# Side-chain swaps in a minibinder against phosphoribosylglycinamide formyltransferase

The target is phosphoribosylglycinamide formyltransferase from the FCB group.

Target sequence: MKNIAVFVSGGGSNFMAIHHQIQKREIPGEIVLVISNNPNCGAIEYANENSISHVIINETRYPNPHTRGELLTDTCLKAEINLICLAGYMKMLPPAFVKQYENKILNIHPGLLPEFGGKGFFGMRVHEAVINSGKRESGATVHFVDEIYDHGPIILQKKVEVLETDTAESLAARILKLEHELYPEVVKAFCENKIIMENNIPKILEYNEN

Starting binder, the first template: MTKEEFFEEFDADASDFMEWNGLDAFTEEAKERFASWFMSQGSYFMEQYGIDMSDFDEYFEDAVDDFHDRHS

Co-folded model of the target and the binder:
């Protein structure tokens, strides 16, 4: 049984998607902690409604960045966190925290990394770029987070078709539904100990073990 | 969100970046590293604070220049 922390800044739809799969007993893990910089966001409201413990860590409450980084690390260590899922978390993680949780921090991107990744590609801009490029495929990517401000190693990607009739908005909606399937799938693989590192490349083992 | 409120959020993030990386000045190299991460937060600003993309781009560019001038 893995202890999961979810980091959020907003509505947390990916947080909800992961939690729903845990409630269905599809993921052998438990969300024991929600961390946010924003006490007034939908994800915190959802955590309260489901009796999930949460901690607010922001610059207002903890103005010193060193102390705030230590608090973040200590909070997760005391909760015995095995996996961190970023689900719309919009604050920079301290480098010491990323190192402490190397290969234990997940993020999801609404595109097929490395395409349409990096500076200037976020949210709707990814989908607009795909539409404008004329590409017939898009998708989502789950990856580990590392100390470099670029994306870390890719774990799993899934593709969707881009239709001739798509707008950026219709593509975004289709990809968001894909995210809600993809992110829980990777969390499940992690909690089942099926993600291994081979030459710094993560790999999901086949389900026919044991 | 006003431009002043945007600058406050930018300053908080940029200051954390400099402190955690042991930086004394917001050099061109530091600016490029921080900008890469901060631009990824555009969805947060639009969804949580209700600014549009053109305002985000303008405010970001102005905030980068202002922070650089104050920390060079």
């Amino acid at each position: 049984m893995k202890n999961i922390a979810v980091f959020v800044s907003g509505g947390g739809s990916n947080f909800m998607a992961i939690h729903h799969q845990i409630q269905k007993r599809e993921i052998p893990g438990e969300i024991v902690l929600v961390i946010s910089n924003n006490p007034n966001c939908g994800a915190i409201e959802y955590a309260n409604e489901n009796s999930i413990s949460h901690v607010i860590i922001n610059e207002t409450r903890y103005p010193n960045p060193h102390t705030r980084g230590e608090l973040l690390t200590d909070t997760c260590l005391k909760a015995e966190i095995n996996l961190i899922c970023l689900a719309g978390y919009m604050k920079m993680l301290p480098p010491a925290f990323v190192k402490q949780y190397e290969n234990k921090i997940l993020n999801i991107h609404p595109g097929l990394l490395p395409e349409f990744g990096g500076k200037g590609f976020f949210g709707m801009r990814v989908h607009e770029a795909v539409i404008n490029s004329g590409k017939r495929e898009s998708g989502a990517t789950v990856h580990f987070v590392d100390e470099i401000y670029d994306h870390g190693p890719i774990i799993l990607q899934k593709k969707v078709e881009v239709l001739e009739t798509d707008t950026a908005e219709s593509l975004a909606a289709r990809i968001l539904k894909l995210e809600h399937e993809l992110y829980p799938e990777v969390v499940k693989a992690f909690c089942e100990n099926k993600i291994i590192m081979e030459n710094n490349i993560p790999k999901i083992l086949e389900y026919n073990e044991n | 969100m006003t431009k002043e409120e945007f600058f406050e959020e930018f300053d908080a993030d940029a200051s954390d970046f400099m402190e955690w990386n042991g930086l004394d000045a917001f050099t061109e190299e530091a600016k490029e590293r921080f900008a890469s991460w901060f631009m990824s937060q555009g969805s947060y600003f639009m969804e949580q604070y209700g600014i549009d993309m053109s305002d985000f781009d303008e405010y970001f560019e102005d905030a980068v220049d202002d922070f650089h001038d104050r920390h060079s």

All structures and binding effects described here are computed, and none is measured.

## A12Y + W20V + M46I

Binder Ala12 grazes target Glu59, and Met46 rests on target Phe122. Binder Trp20 lies against target Pro65, Met92, Pro94 and Pro95 and hydrogen-bonds to the Pro65 backbone. This mutant's predicted affinity for the target drops sharply, and the template stays.

The mutant cannot be placed reliably on the target. Valine is probably too small to cover the indole's nonpolar patch, though any of the swaps could contribute.

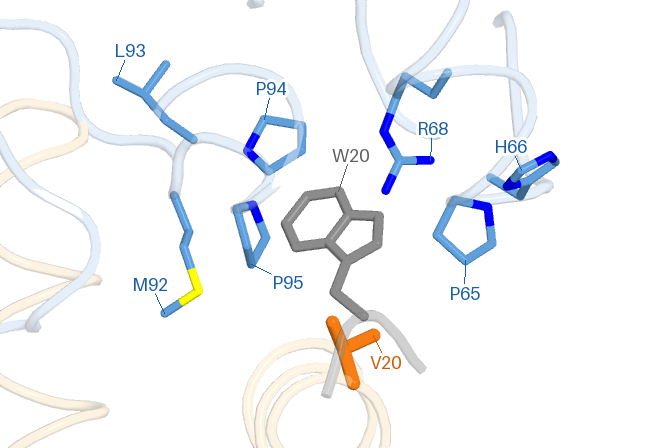
W20V laid onto the template's pose near target Pro65, Met92, Pro94 and Pro95, with the old side chain gray, the new one orange and target residues blue. Only one of the repeated predictions is pictured each time, with dashes for its possible hydrogen bonds; some don't hold up in repeat predictions, and the text doesn't count them.

## N21R + R33Q

Neither binder residue, Asn21 on helix 1 or Arg33 on helix 2, has a lasting target contact. Predicted affinity following the swaps is about the same, so neither is kept.

Arg21 only brushes target Pro95 and Glu147, and Gln33 stays clear, which likely explains the lack of effect.

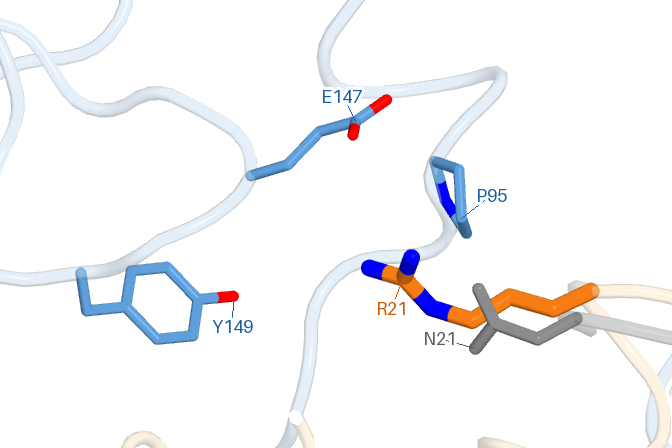
N21R near target Pro95, Glu147 and Tyr149.

## E19Y + M53E

Binder Glu19 leans on target Pro65, and Met53, on helix 3, lies along target Arg125. The pair is expected to improve binding, and the mutant becomes the template.

Tyr19 covers both Pro65 and target His66, whose rings suit an aromatic neighbor. Glu53 adds a salt bridge to Arg125, despite the like charge of nearby target Glu128. Either swap could account for the gain.

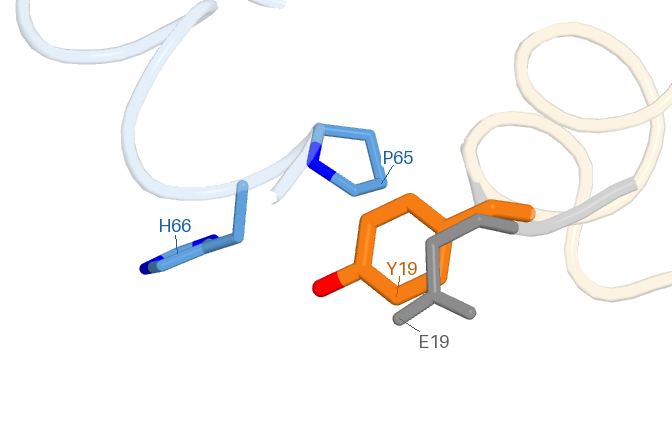
E19Y beside target Pro65 and His66.

## M39D

Met39, on binder helix 2, touches target Gly120. M39D yields a binder predicted to grip the target about as firmly as the template, and Met39 stays.

Asp39 meets target Lys119 and Phe122 and hydrogen-bonds to the Gly120 backbone. The cost of taking a carboxylate out of water may cancel the new bond.

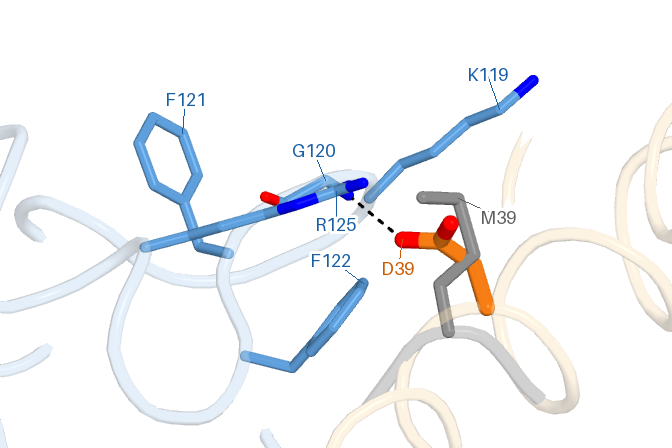
M39D by target Lys119, Gly120 and Phe122.

## N21F + G42A + S43G

Binder Asn21 has no consistent partner. Gly42 skims target Phe122, and Ser43 skims both Phe122 and Gly123. With these swaps, the mutant is predicted to outperform the template as a binder, and all are carried forward.

Phe21 settles against target Pro95, and the Ala42 methyl reaches Phe122, while Gly43 remains marginal. Added nonpolar contact is a plausible cause, but no swap is tested alone.

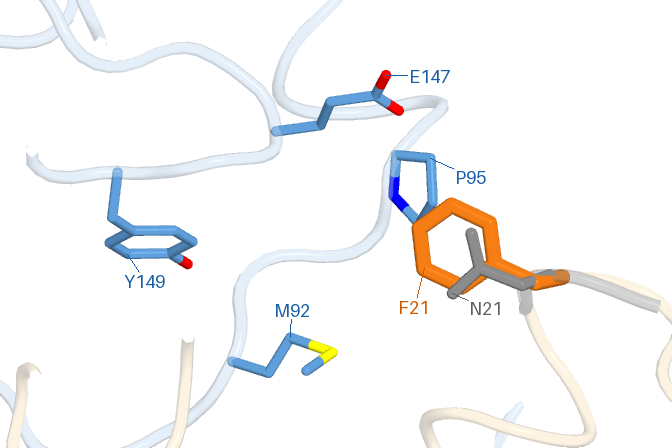
N21F near target Met92, Pro95, Glu147 and Tyr149.

## S40L

Binder Ser40 makes glancing contact with target Tyr149. The S40L variant's computed affinity is essentially maintained, and the template stands.

Leucine gets no better hold on Tyr149. A larger hydrophobic group apparently earns little where it cannot be buried against the target.

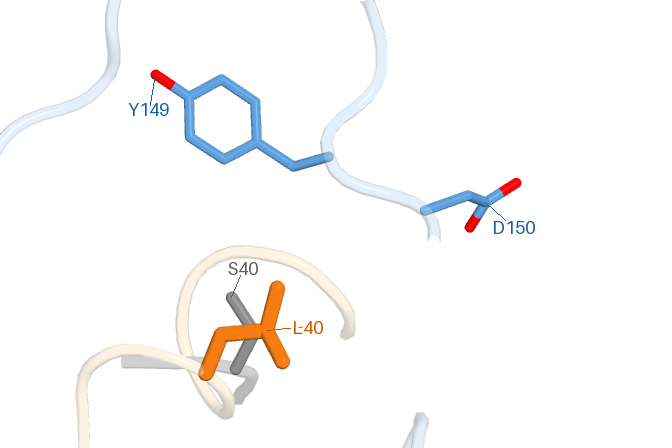
S40L near target Tyr149 and Asp150.

## M46R

Binder Met46 lies against the ring of target Phe122. Predicted affinity following M46R turns out lower, so methionine stays.

Arg46 finds no stable partner. Binder Ser40 picks up Phe122, but Phe56 loses it, and Ala12 leaves target Glu59. The charged side chain probably disrupts the nonpolar cluster around Phe122.

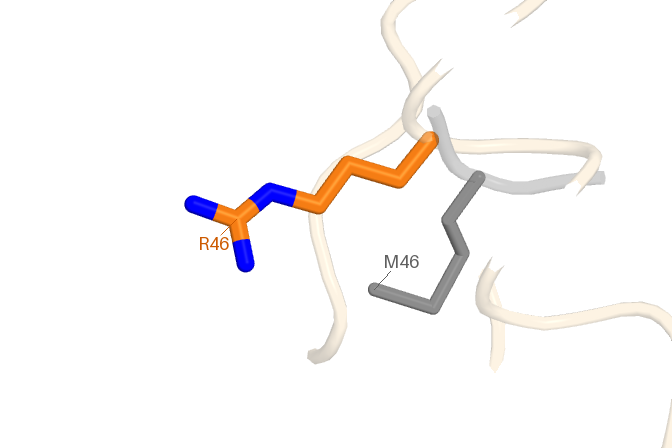
M46R, with the old binder laid onto the new pose.

## S40E + G43M + E53K

Binder Ser40 brushes target Tyr149, Gly43 brushes Phe122 and Gly123, and Glu53 forms a salt bridge with Arg125. The combination is expected to weaken binding and is dropped.

Glu40 hydrogen-bonds to target His151 and Met43 presses on Gly123, but Lys53 puts a positive charge beside Arg125, and binder Phe56 leaves Phe122. Charge reversal is a likely cause, although the bulk of Met43 may also matter.

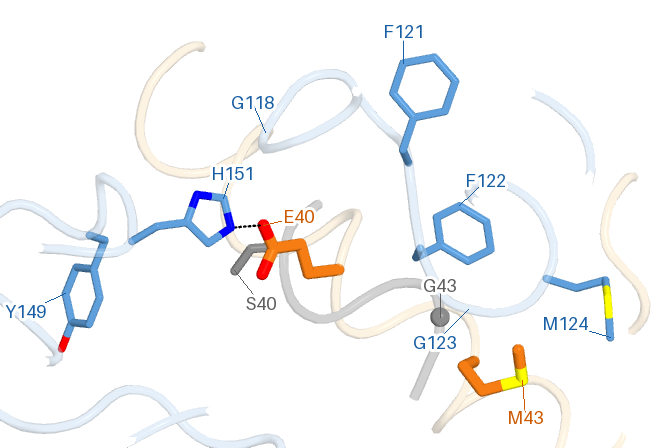
S40E and G43M near target Phe122, Gly123, Tyr149 and His151.

## Y44D

In the template, binder Tyr44 sits against target Gly88 and Met90. Y44D yields a binder predicted to hold the target more firmly, and it becomes the template.

Asp44 keeps only Met90, while target Tyr149 trades binder Trp37 for Ser36. These contacts do not explain the gain, though a smaller residue may let helix 2 seat more comfortably.

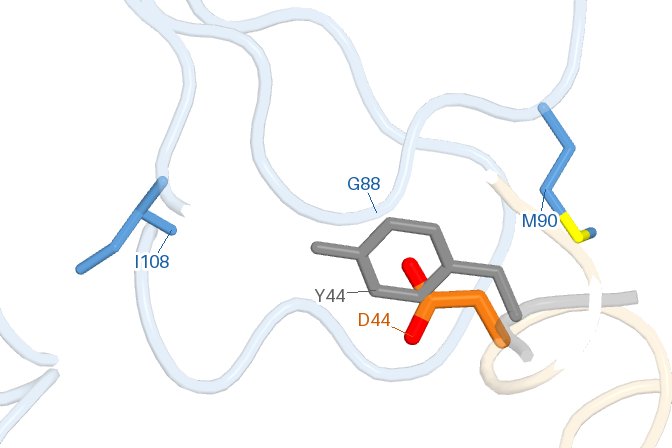
Y44D near target Gly88, Met90 and Ile108.

## M46S

Binder Met46 still rests on target Phe122. If M46S goes ahead, the template is predicted to be the better binder, so the swap is discarded.

Ser46 makes no lasting contact. Binder Gln48 gains target Ser9 and a hydrogen bond to the Gly10 backbone, while Gln41 loses its bond to the Met90 backbone. With both arginine and serine falling short, this position seems to need nonpolar reach toward Phe122.

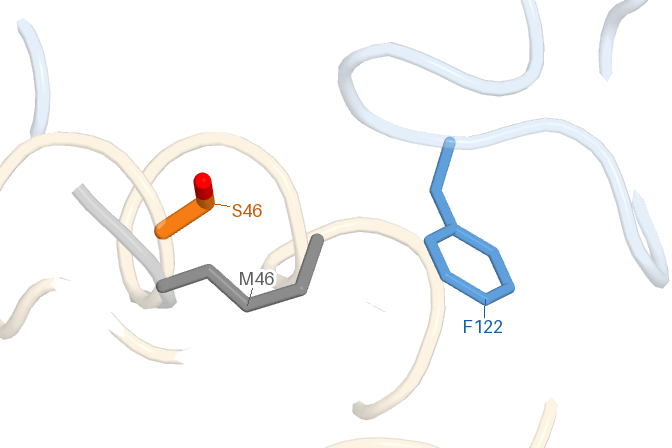
M46S near target Phe122.

## Q41I

Binder Gln41 lies against target Met90 and hydrogen-bonds to its backbone. The Q41I variant's predicted affinity increases, making it the template.

Ile41 keeps the Met90 contact without the bond, and binder Trp37 takes target Tyr149 back from Ser36. A hydrophobic neighbor for the methionine appears to be worth more than the polar link.

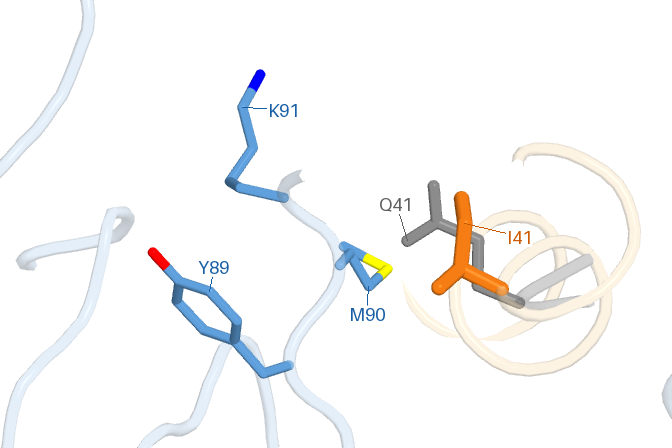
Q41I beside target Tyr89, Met90 and Lys91.

## S36N

Binder Ser36 now only skims target Ile148 and His151. Computed affinity following S36N is about unchanged, and serine stays.

Asn36 grazes target Lys119 instead. Exchanging one faint contact for another probably matters little at the edge of the interface.

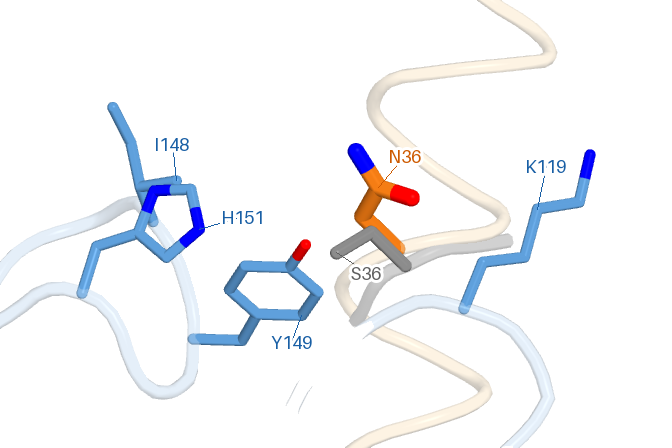
S36N near target Lys119, Ile148, Tyr149 and His151.

## R33L + F56R

In this template, binder Arg33 forms a salt bridge with target Glu147, and Phe56, on helix 3, meets target Phe122. The pair is expected to weaken binding severely and is rejected.

No trustworthy bound arrangement emerges. Leucine cannot make the salt bridge, and arginine brings charge into the Phe122 cluster. The earlier tolerance of Gln33 points toward F56R, but Arg33 had no partner then, so the cause is uncertain.

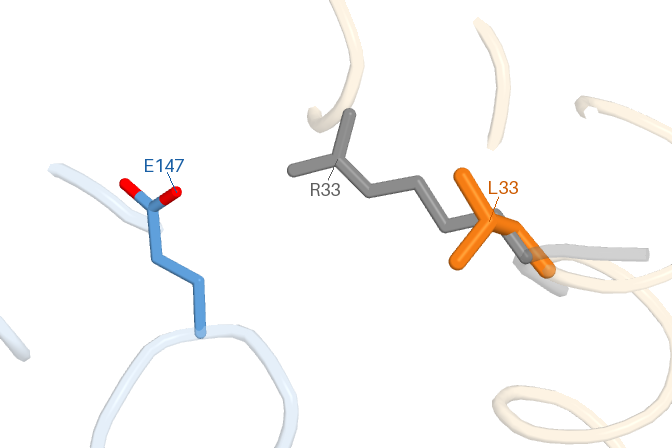
R33L laid onto the template's pose near target Glu147.

## D44V

Binder Asp44 touches target Met90. D44V yields a binder whose modelled grip roughly equals the template's, so aspartate stays.

Val44 contacts both Gly88 and Met90 of the target, and binder Tyr49 also reaches Met90. Since valine serves as well as aspartate, the earlier gain probably comes from shedding tyrosine's bulk rather than adding charge.

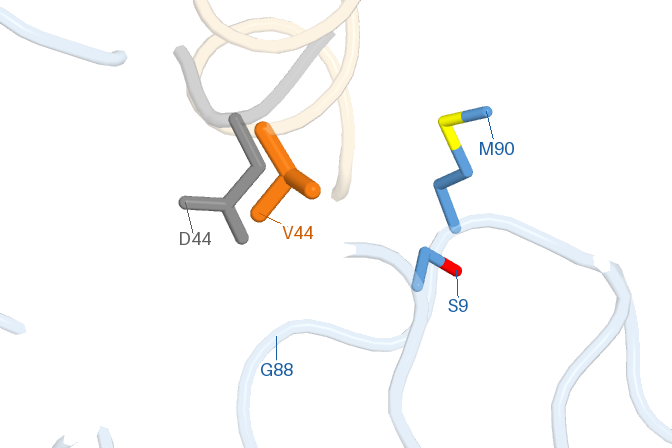
D44V near target Ser9, Gly88 and Met90.

## W37E + I41W

Binder Trp37 spans target Met90, Lys91, Met92 and Tyr149, and Ile41 sits against Met90 one helical turn away. If both swaps go ahead, the template is predicted to bind better than the mutant, so neither is kept.

Glu37 retains only Met92. Trp41 covers Met90, Lys91 and Met92 and hydrogen-bonds to the Met90 backbone, but neither residue reaches Tyr149. The relocated indole seems an incomplete substitute, and glutamate may suit this largely nonpolar patch poorly.

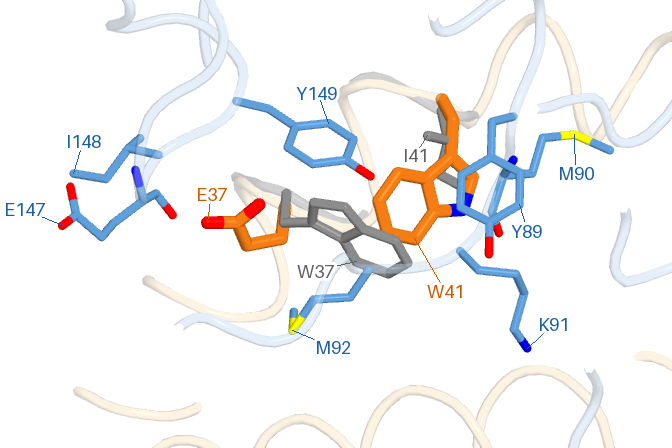
W37E and I41W near target Met90, Lys91, Met92 and Tyr149.

## Q48T + E53H

Binder Gln48 touches target Met90, and Glu53 pairs with target Arg125 close to Glu128. The swaps are expected to leave binding much as it is, and the template stays.

Thr48 keeps Met90. His53 hydrogen-bonds to Arg125 and touches target Phe122. Those contacts, with relief from Glu128 repulsion, may offset the lost salt bridge.

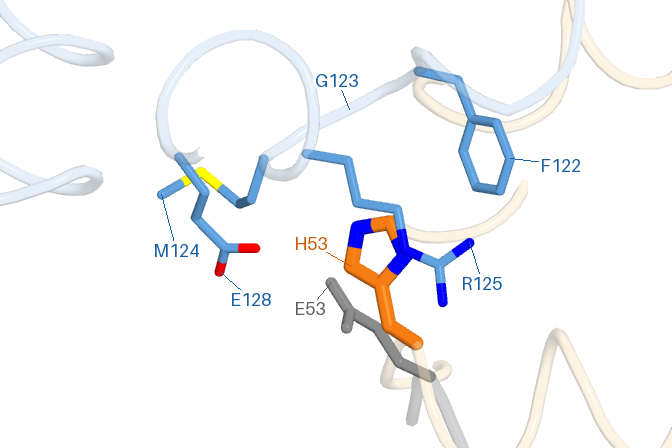
E53H near target Phe122, Arg125 and Glu128.

## The resulting design

The best design carries E19Y + N21F + Q41I + G42A + S43G + Y44D + M53E. It is predicted to bind far better than the starting binder, with a confidently modelled interface.

Final sequence: MTKEEFFEEFDADASDFMYWFGLDAFTEEAKERFASWFMSIAGDFMEQYGIDESDFDEYFEDAVDDFHDRHS

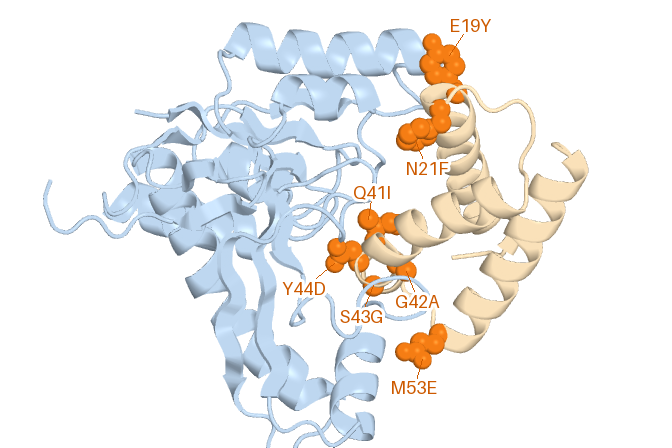
The whole complex, with the target pale blue, the binder pale orange and side chains that differ from the start as orange spheres.

## What the target wants from a binder

The predictions favor nonpolar cover over three target patches. Around Pro65, His66, Pro94 and Pro95, the binder supplies aromatic rings through Tyr19, Trp20 and Phe21. Along Met90 to Met92, it supplies Phe17, Phe34, Trp37 and Ile41, with Trp37 also reaching target Tyr149. Around target Phe122, it gathers Met39, Ala42, Met46 and Phe56. Single swaps most directly support a hydrophobic residue at binder position 41, methionine at 46 and a compact side chain at 44.

Complementary charges accompany these patches. Binder Asp13 pairs with target Lys91, Asp16 with Arg68, Arg33 with Glu147, and Glu53 and Asp57 with Arg125. The salt bridge at position 53 appears replaceable by a hydrogen bond from histidine, and binder positions 36, 39 and 40 tolerate the single swaps tried.

The predictions argue against charged or small polar residues at binder position 46 and against tyrosine at 44. On the weaker evidence of combined swaps, they also disfavor removing Trp20, Trp37 or Phe56, or placing a lysine opposite target Arg125.